The starting design is an antibody Fv set against a putative beta-ketothiolase beta subunit from Nitrososphaerota, possibly a single domain of that protein.

Target: MGRCMMMSISREEFVAKLKEGKVLLYRCRRCNNLQLATIVFCRKCNSDEFEVVEEKGEGKVVTFTILYVPPEGYEKYAPYGWAVVRLDSGVNISGFIDVKSAKDLPLNSRVKIVDYDGRGIVLKAEDNTSNSNSSSNSK

Starting design: VH: EVKLVESGEGLVKPGGSLKLSCAASGFTFSKYDMSWVRQTPEKRLDWVAYISPSGSVKYYADTVKGRFTISRDNARNTLYLQMSSLKSEDTAMYYCTRIGSRGFKIRFDVWGTGTTVTVSS VL: DIVMTQSQKFMSTSVGDRVSVTCKASQNVASFLAWYQQKSGQSPKVVIYSADNRYSGVPDRFTGSGSGTDFTLTISNVQSEDLAEYFCHQYLNYPYTFGGGTKLEIK

The two are predicted to dock like this:
């Protein structure tokens, strides 16, 4: 006859926000700590009293790897990246990034969440000005 | 239909005390974090105090800490601000505010009509 | 304390114009930024939360942008009812602080 934790964010809500490029966070009412809305006790003070806030899914690459040898059936995705990103709030996430070489993702590159698909979070590097040769199709 | 109505306005001398009330209606008061925000005569908005739904967690701005006490009576749908040791810089319009909707994504989404506190010798 | 600065105290514009109100945080506030509108004689009302999310019932001519320290509220196709003072507000860390306000005047 225990109390139900009825304030939990559903997986559907969490994923829907990721598809919008946003991350749902729990803010601890007792210590103001921020964490992903998938962790139901505060990692800092162990409280279960949270408010839900959201953050734009933008941040800097902390680390990444390039996967050259894909699982069978996924050959068309290789090579692809897997990155750990620190959001501007300091909360970490990880996801897939479409880069073919380590040169394409310089240290501390800014990235954003652009989708959530069957693999997980999909990241994209934000445009930088270096070596941009885009055609001038002005209207 | 969601309403917050403050009362308890007053003119008090420095060092005096005053208690503000905020009557809530049109929503389940006991489920919402609440706050007091004030607006000075210069139109500056200052956050004053915060209280959790149960009343178990309270935060105060440094400028009012030790002098003001936020409280709530969930049975009467009422938020309170007990003010003591009042100073001239406490002169402001005081707003009762609700934090977040049931979506938990919005800061001060409902504001009361405000009540005036004037501290003058 | 995180200081929120709105460098323009007054702005004058005309119906149909596009106007941008700026807000700068003294420290990174990520996207924990809201915009409030206050019309003369009224309480503030939330317009934007989480930097770029429009509150329910707010016209789509209101757009929030920015993250980190630099934020903008843009009003396209300004209407006469947009005459108000606009405040930014950070809610990343206590004490939660407001900008000094920008008063929008319509000619």
């Amino acid at each position: 006859m225990g109390r139900c934790m009825m304030m939990s964010i559903s997986r559907e809500e969490f994923v829907a926000k990721l598809k919008e490029g946003k991350v749902l966070l729990y803010r601890c009412r007792r210590c103001n700590n921020l964490q992903l809305a998938t962790i139901v006790f505060c990692r800092k003070c162990n409280s279960d009293e949270f408010e839900v806030v959201e953050e734009k899914g933008e941040g800097k690459v902390v680390t990444f790897t390039i996967l050259y040898v894909p699982p069978e059936g996924y050959e068309k995705y290789a090579p692809y990246g897997w990155a750990v990103v620190r959001l501007d709030s300091g909360v970490n996430i990880s996801g897939f990034i479409d880069v073919k070489s380590a040169k394409d993702l310089p240290l501390n590159s800014r990235v954003k969440i652009v989708d959530y698909d069957g693999r997980g979070i999909v990241l994209k590097a934000e445009d930088n000005t270096s070596n941009s040769n885009s055609s001038s199709n002005s209207k | 239909e969601v309403k917050l109505v403050e009362s308890g306005e007053g003119l008090v001398k420095p060092g005096g005390s005053l208690k503000l009330s905020c009557a809530a209606s049109g929503f389940t008061f006991s489920k919402y974090d609440m706050s007091w925000v004030r607006q000075t005569p210069e139109k500056r908005l200052d956050w004053v105090a915060y209280i959790s739904p149960s009343g178990s967690v309270k935060y105060y701005a440094d400028t009012v800490k030790g002098r003001f006490t936020i409280s709530r009576d969930n049975a009467r749908n009422t938020l309170y601000l007990q003010m003591s040791s009042l100073k001239s810089e406490d002169t402001a319009m005081y707003y009762c505010t609700r934090i977040g909707s049931r979506g938990f994504k919005i800061r001060f989404d409902v504001w009361g009509t405000g009540t005036t506190v004037t501290v003058s010798s | 304390d995180i200081v929120m600065t709105q460098s323009q105290k007054f702005m004058s514009t005309s119906v149909g114009d596009r106007v941008s109100v700026t807000c700068k945080a003294s420290q990174n506030v990520a996207s924990f930024l809201a915009w409030y509108q206050q019309k003369s004689g009224q309480s503030p009302k939330v317009v934007i939360y989480s930097a770029d999310n429009r509150y329910s019932g707010v016209p789509d001519r209101f757009t929030g942008s920015g993250s980190g320290t630099d934020f903008t509220l843009t009003i396209s196709n300004v209407q006469s009812e947009d005459l108000a003072e606009y405040f930014c507000h950070q809610y990343l860390n206590y004490p939660y602080t407001f900008g000094g306000g920008t008063k929008l005047e319509i000619k």

Every structure and every effect on binding here is computed from predicted complexes, not measured. Binder residues are marked HC (heavy chain) or LC (light chain), and unmarked residues belong to the target. Numbering is sequential along each chain, with no antibody scheme applied.

The heavy chain gathers around a target loop bearing Arg29 and Arg30. HC Asp33 forms a salt bridge with Arg29, and HC Tyr59 hydrogen-bonds to the loop's backbone. Nearby, HC Arg107 pairs with Glu51. The light chain lies over the target's strands, where LC Phe32 rests against Arg27, Leu34, Val53 and Glu55, and LC Asp52 pairs with Lys22 and Lys56. Each round is built on and compared with the template, the best design so far.

## Round 1: LC 53

The LC asparagine 53 to tryptophan variant is scored, and the predicted verdict is detrimental. This CDR-L2 asparagine hydrogen-bonds to both Lys22 and Glu54, whereas tryptophan only leans on Lys22. An amide can accept a bond from lysine and donate one to glutamate, and the ring's packing apparently does not make up for that. The template is unchanged.

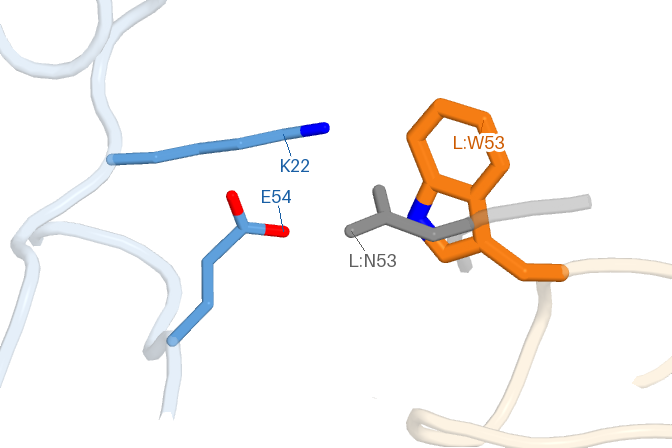
LC asparagine 53 to tryptophan, with the old side chain in gray, the new one in orange, and target Lys22 and Glu54 in blue. The close-ups each come from a single predicted structure, whose polar contacts are dashed; the description keeps to bonds found in a majority of the models.

## Round 2: LC 53

The model says LC asparagine 53 to aspartate leaves the interface about as strong as before. Aspartate makes a salt bridge with Lys22 but puts a negative charge beside Glu54, and LC Ser67 loses its hydrogen bond to Asp88. The gain and the costs may cancel, and asparagine stays.

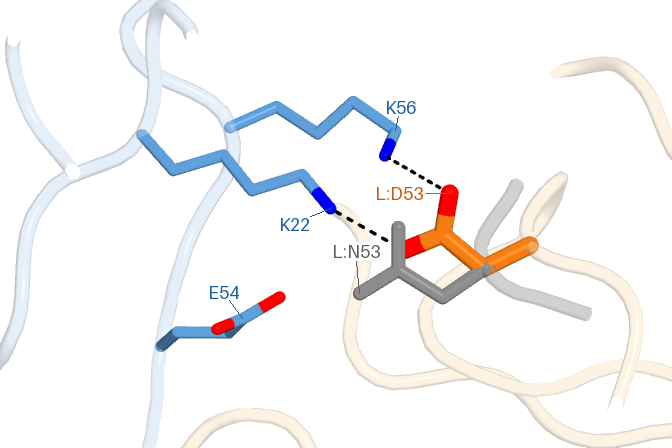
LC asparagine 53 to aspartate, with target Lys22, Glu54 and Lys56.

## Round 3: HC 58 and HC 106

With HC lysine 58 to threonine and HC isoleucine 106 to valine, the design is predicted to bind better. The positions lie in CDR-H2 and CDR-H3, and neither holds a stable contact with the target before or after. The contacts do not explain the gain, and neither substitution can be credited alone. Both enter the template.

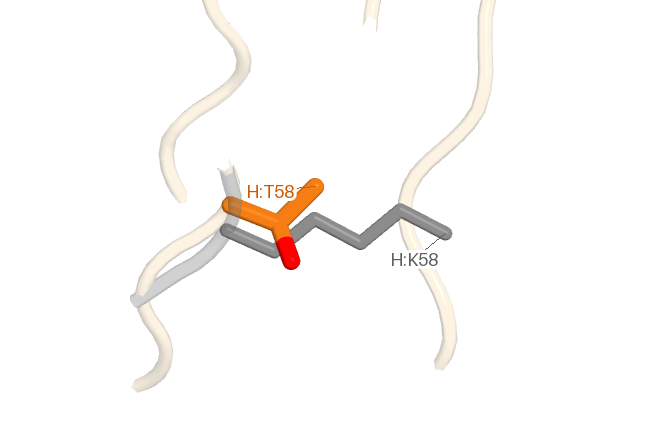
HC lysine 58 to threonine, with no target residue near enough to draw.

## Round 4: LC 92

The thing to know about LC leucine 92 to lysine is that it weakens the modelled interaction. Either residue hydrogen-bonds to Arg27 and Asn32 through the CDR-L3 backbone, so the contacts show no cause. An extra positive charge near Arg27 is one possibility. Leucine stays.

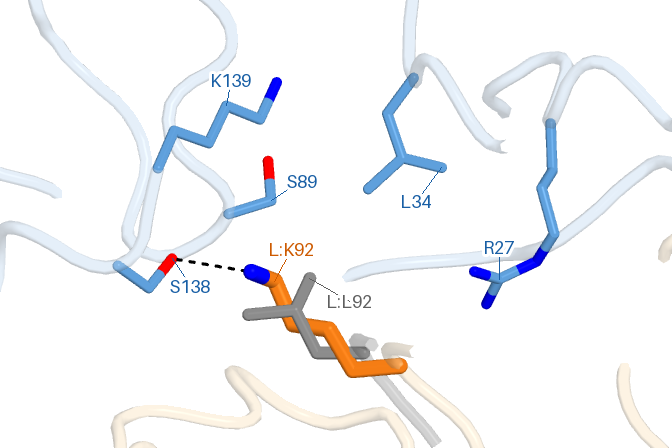
LC leucine 92 to lysine, with target residues including Arg27, Leu34 and Ser89.

## Round 5: LC 91

Carrying LC tyrosine 91 to lysine, the predicted complex appears far less stable than the template. The backbone bond from this CDR-L3 position to Arg27 survives. In CDR-L2, however, LC Asp52 loses its salt bridge to Lys22, and LC Asn53 loses its bonds to Lys22 and Glu54. The tyrosine may help position the neighboring loops, and it is retained.

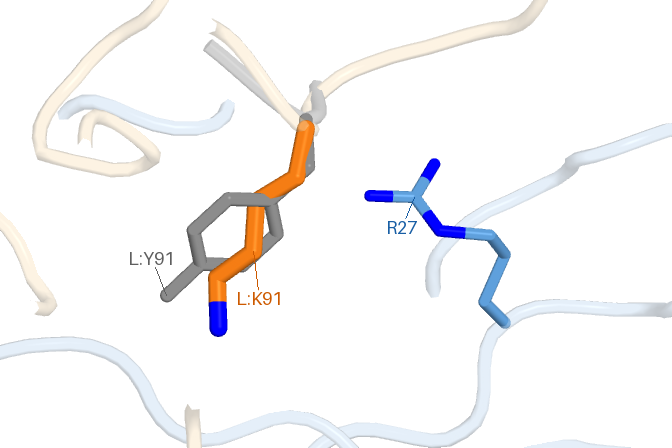
LC tyrosine 91 to lysine, with target Arg27.

## Round 6: HC 53 and LC 94

HC proline 53 to glutamine and LC tyrosine 94 to serine are scored together, and the predicted verdict is strongly detrimental. The CDR-H2 proline sits against Arg29, while glutamine only grazes Arg3 and Arg29. The CDR-L3 tyrosine lies against Asn32, which serine hardly reaches.

HC Arg102 gains a bond to the Met7 backbone, but LC Ser31 loses its bond to the Lys56 backbone, and LC Asp52 loses its Lys22 salt bridge and Lys56 packing. Removing either ring, or both, could be responsible. Neither substitution is kept.

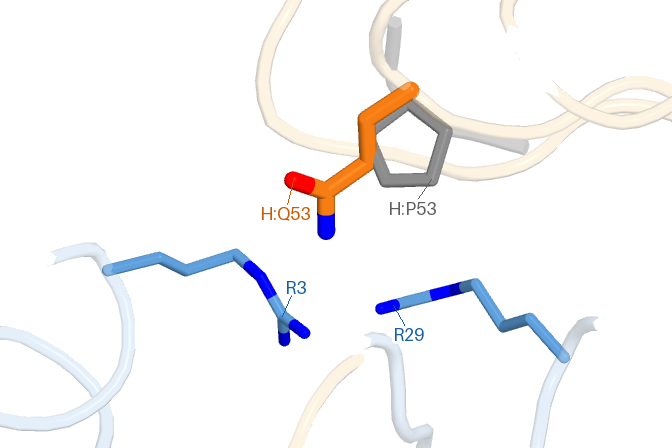
HC proline 53 to glutamine, with target Arg3 and Arg29.

## Round 7: LC 31

The model says LC serine 31 to glutamine greatly weakens the interface. This CDR-L1 serine nestles against Lys56 and hydrogen-bonds to its backbone. The glutamine variant cannot be placed reliably on the target, so its contacts are unknown. The longer side chain may not fit, and serine stays.

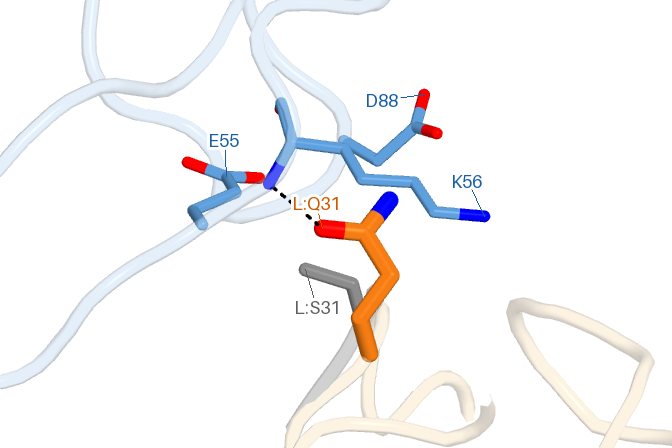
LC serine 31 to glutamine, with target Glu55, Lys56 and Asp88.

## Round 8: HC 57 and LC 31

With HC valine 57 to threonine and LC serine 31 to aspartate, the design is predicted to bind far worse. In CDR-H2, threonine trades valine's packing against Arg30 for a hydrogen bond to Glu49. Aspartate keeps serine's bond to the Lys56 backbone but not its packing.

HC Tyr59 now touches Arg30, and HC Arg102 touches Val52. Meanwhile LC Asn28 loses its bond to the Asp88 backbone, and LC Asp52 loses its Lys22 salt bridge and Lys56 packing. The light chain's hold seems to suffer, though the two effects cannot be separated. Both substitutions are dropped.

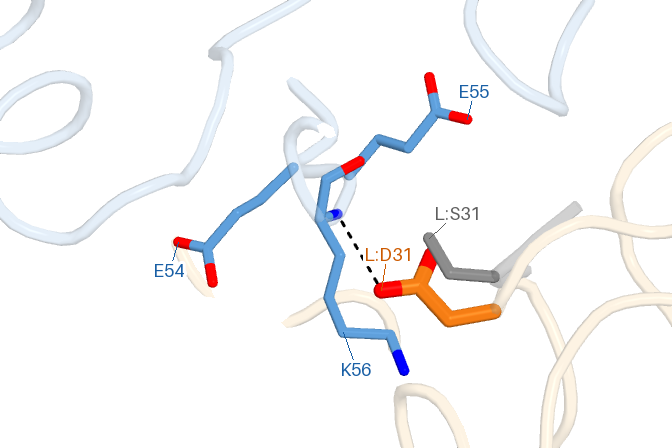
LC serine 31 to aspartate, with target Glu54, Glu55 and Lys56.

## Round 9: HC 104

The thing to know about HC phenylalanine 104 to glycine is that it leaves predicted binding about the same. The CDR-H3 ring lies against Leu24 and Val52, while glycine makes no lasting contact. LC Leu92 also loses its backbone bond to Arg27. The contacts do not explain why these losses cost so little. The template keeps phenylalanine.

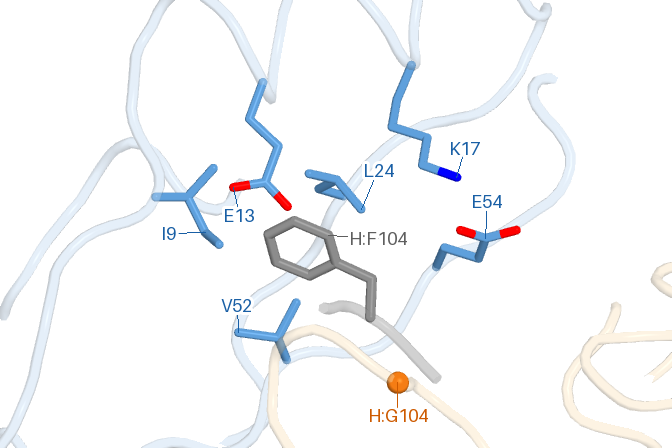
HC phenylalanine 104 to glycine, with target residues including Lys17, Leu24, Val52 and Glu54.

## Round 10: HC 59

Carrying HC tyrosine 59 to histidine, the modelled complex appears more stable than the template. Both versions of this CDR-H2 residue hydrogen-bond to the backbone of Arg29 and Arg30. Elsewhere, HC Phe104 gains packing against Lys17, HC Lys105 comes near the similarly charged Arg29, and LC Asn93 loses a bond to Asn32. These mixed changes give no clear reason, though the smaller ring may fit the loop more easily. Histidine joins the template.

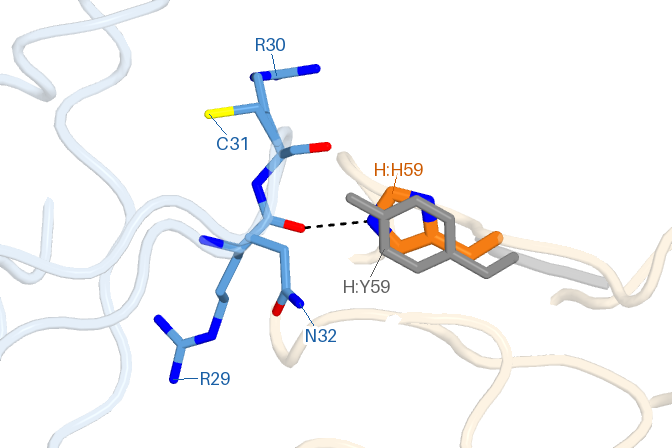
HC tyrosine 59 to histidine, with target Arg29, Arg30, Cys31 and Asn32.

## Round 11: HC 105

The HC lysine 105 to threonine variant is scored, and the predicted verdict is beneficial. The CDR-H3 lysine rests on Glu51 but holds a positive charge near Arg29. Threonine keeps the packing and hydrogen-bonds to Glu51, and both its side chain and its backbone bond to the backbone of Val52. A short, neutral hydroxyl side chain probably relieves the repulsion and lets the loop settle along the target strand. Threonine is carried forward.

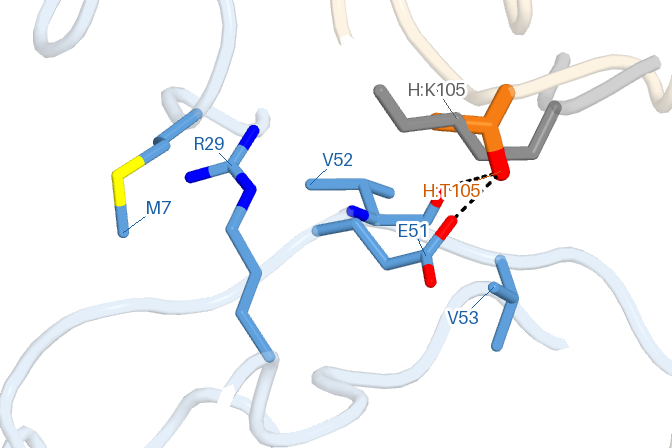
HC lysine 105 to threonine, with target residues including Arg29, Glu51 and Val52.

## Round 12: HC 50 and LC 94

The model says HC tyrosine 50 to histidine, together with LC tyrosine 94 to aspartate, weakens the interface. HC Tyr50 in CDR-H2 just brushes Arg29, and histidine has no consistent contact. At LC 94, packing against Asn32 dwindles to a faint touch. HC Thr105 also loses its bond to Glu51, and LC Leu92 its backbone bond to Asn32.

Both replacements of LC Tyr94 accompany a decline, which suggests the ring is useful, but neither is tested alone. The template is unchanged.

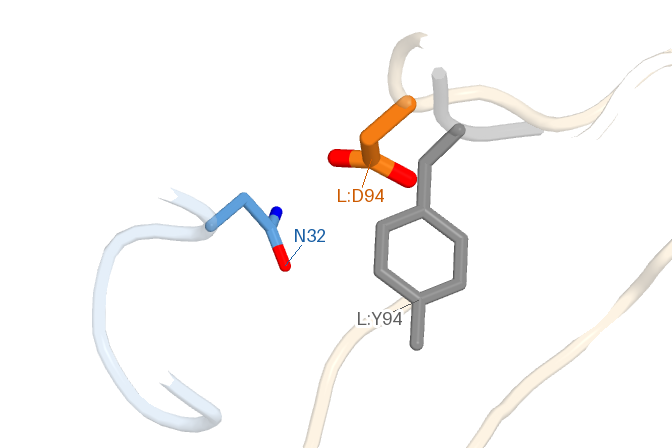
LC tyrosine 94 to aspartate, with target Asn32.

## Round 13: HC 59 and HC 105

With HC histidine 59 to tyrosine and HC threonine 105 to aspartate, the design is predicted to bind worse. Tyrosine bonds to the backbone of Arg29 and Arg30, where histidine in this template bonds only to that of Arg29. HC Ser56 gains a bond to Arg30, and LC Tyr96 gains one to Arg27.

Aspartate keeps the Glu51 packing and the backbone pairing with Val52, but loses threonine's side-chain bonds and sets a negative charge beside Glu51. Repulsion is a plausible cost, although undoing round 10 may also contribute. Histidine and threonine stay.

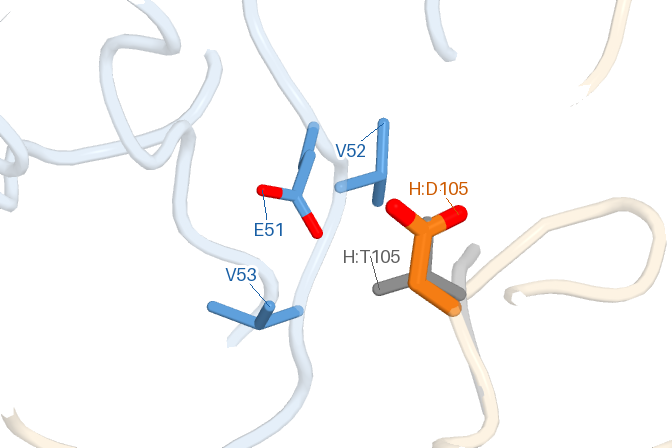
HC threonine 105 to aspartate, with target Glu51, Val52 and Val53.

## Round 14: LC 31

The thing to know about LC serine 31 to isoleucine is that it weakens the computed interaction. Lacking a hydroxyl for the Lys56 backbone, isoleucine instead presses against Glu55, Asp88 and Ser89, and the binder shifts on the target. HC Phe104 comes away from Lys17 and Leu24, and LC Asn28 loses its bond to the Asp88 backbone. Together with the glutamine and aspartate variants, this suggests a site suited to a small, uncharged, polar residue. Serine is retained.

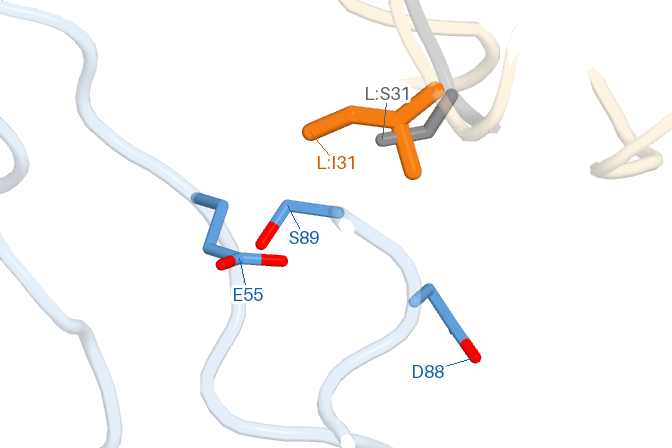
LC serine 31 to isoleucine, with the old binder overlaid on the new pose beside target Glu55, Asp88 and Ser89.

## Round 15: HC 107

Carrying HC arginine 107 to threonine, the predicted complex appears far less stable than the template. The CDR-H3 arginine forms a salt bridge with Glu51 despite lying near Arg27, while threonine holds no contact. HC Thr105 loses its Glu51 bond and its backbone pairing with Val52, and LC Asn28 loses its bond to the Asp88 backbone, although LC Tyr96 gains one to Arg27. The salt bridge likely anchors the loop, so arginine stays.

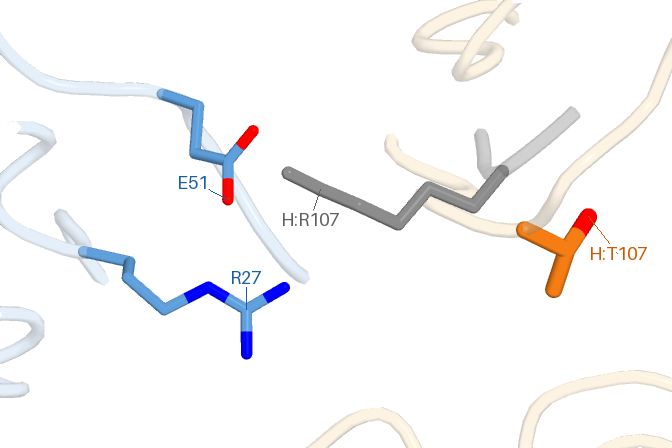
HC arginine 107 to threonine, with target Arg27 and Glu51.

## The final design

The best design is the template from round 11. It carries HC lysine 58 to threonine, HC tyrosine 59 to histidine, HC lysine 105 to threonine and HC isoleucine 106 to valine, with the light chain unchanged. It is predicted to bind far better than the start, and its interface is modelled with confidence.

Final design: VH: EVKLVESGEGLVKPGGSLKLSCAASGFTFSKYDMSWVRQTPEKRLDWVAYISPSGSVTHYADTVKGRFTISRDNARNTLYLQMSSLKSEDTAMYYCTRIGSRGFTVRFDVWGTGTTVTVSS VL: DIVMTQSQKFMSTSVGDRVSVTCKASQNVASFLAWYQQKSGQSPKVVIYSADNRYSGVPDRFTGSGSGTDFTLTISNVQSEDLAEYFCHQYLNYPYTFGGGTKLEIK

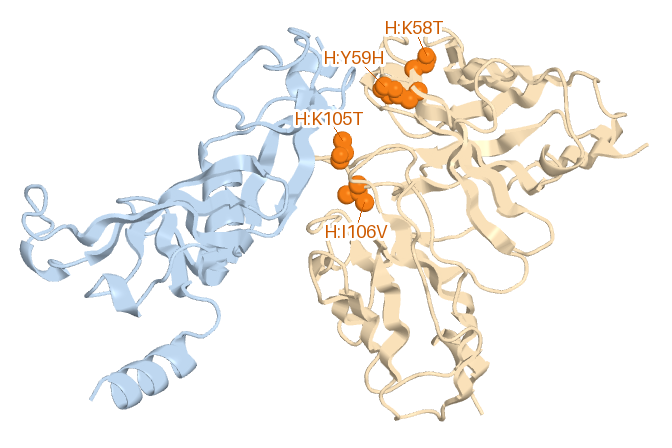
The whole final complex, with the target in pale blue, the binder in pale orange, and side chains that differ from the start as orange spheres.

## What this target wants

Along the strand bearing Glu51 and Val52, the predictions favor arginine at HC 107 for the salt bridge and a short, neutral hydrogen-bonding residue, threonine, at HC 105. At the Arg29 and Arg30 loop they prefer histidine to tyrosine at HC 59, alongside the HC Asp33 salt bridge and packing from HC Pro53 and HC Val57. HC Thr58 and HC Val106 are favored as a pair without direct contact, while the ring at HC 104 appears dispensable in the template where it is tested.

On the light chain, the predictions favor a small serine at LC 31 against Lys56, and asparagine or aspartate at LC 53 beside Lys22. They also favor keeping tyrosine at LC 91, leucine at LC 92 and, less certainly, tyrosine at LC 94. The salt bridge from LC Asp52 to Lys22 looks worth protecting, since it disappears in several of the largest declines.

The predictions argue against larger side chains at LC 31, tryptophan at LC 53, lysine at LC 91 or LC 92, and removing HC Arg107. They also disfavor a positive charge at HC 105, and probably a negative one, since both Arg29 and Glu51 lie within reach.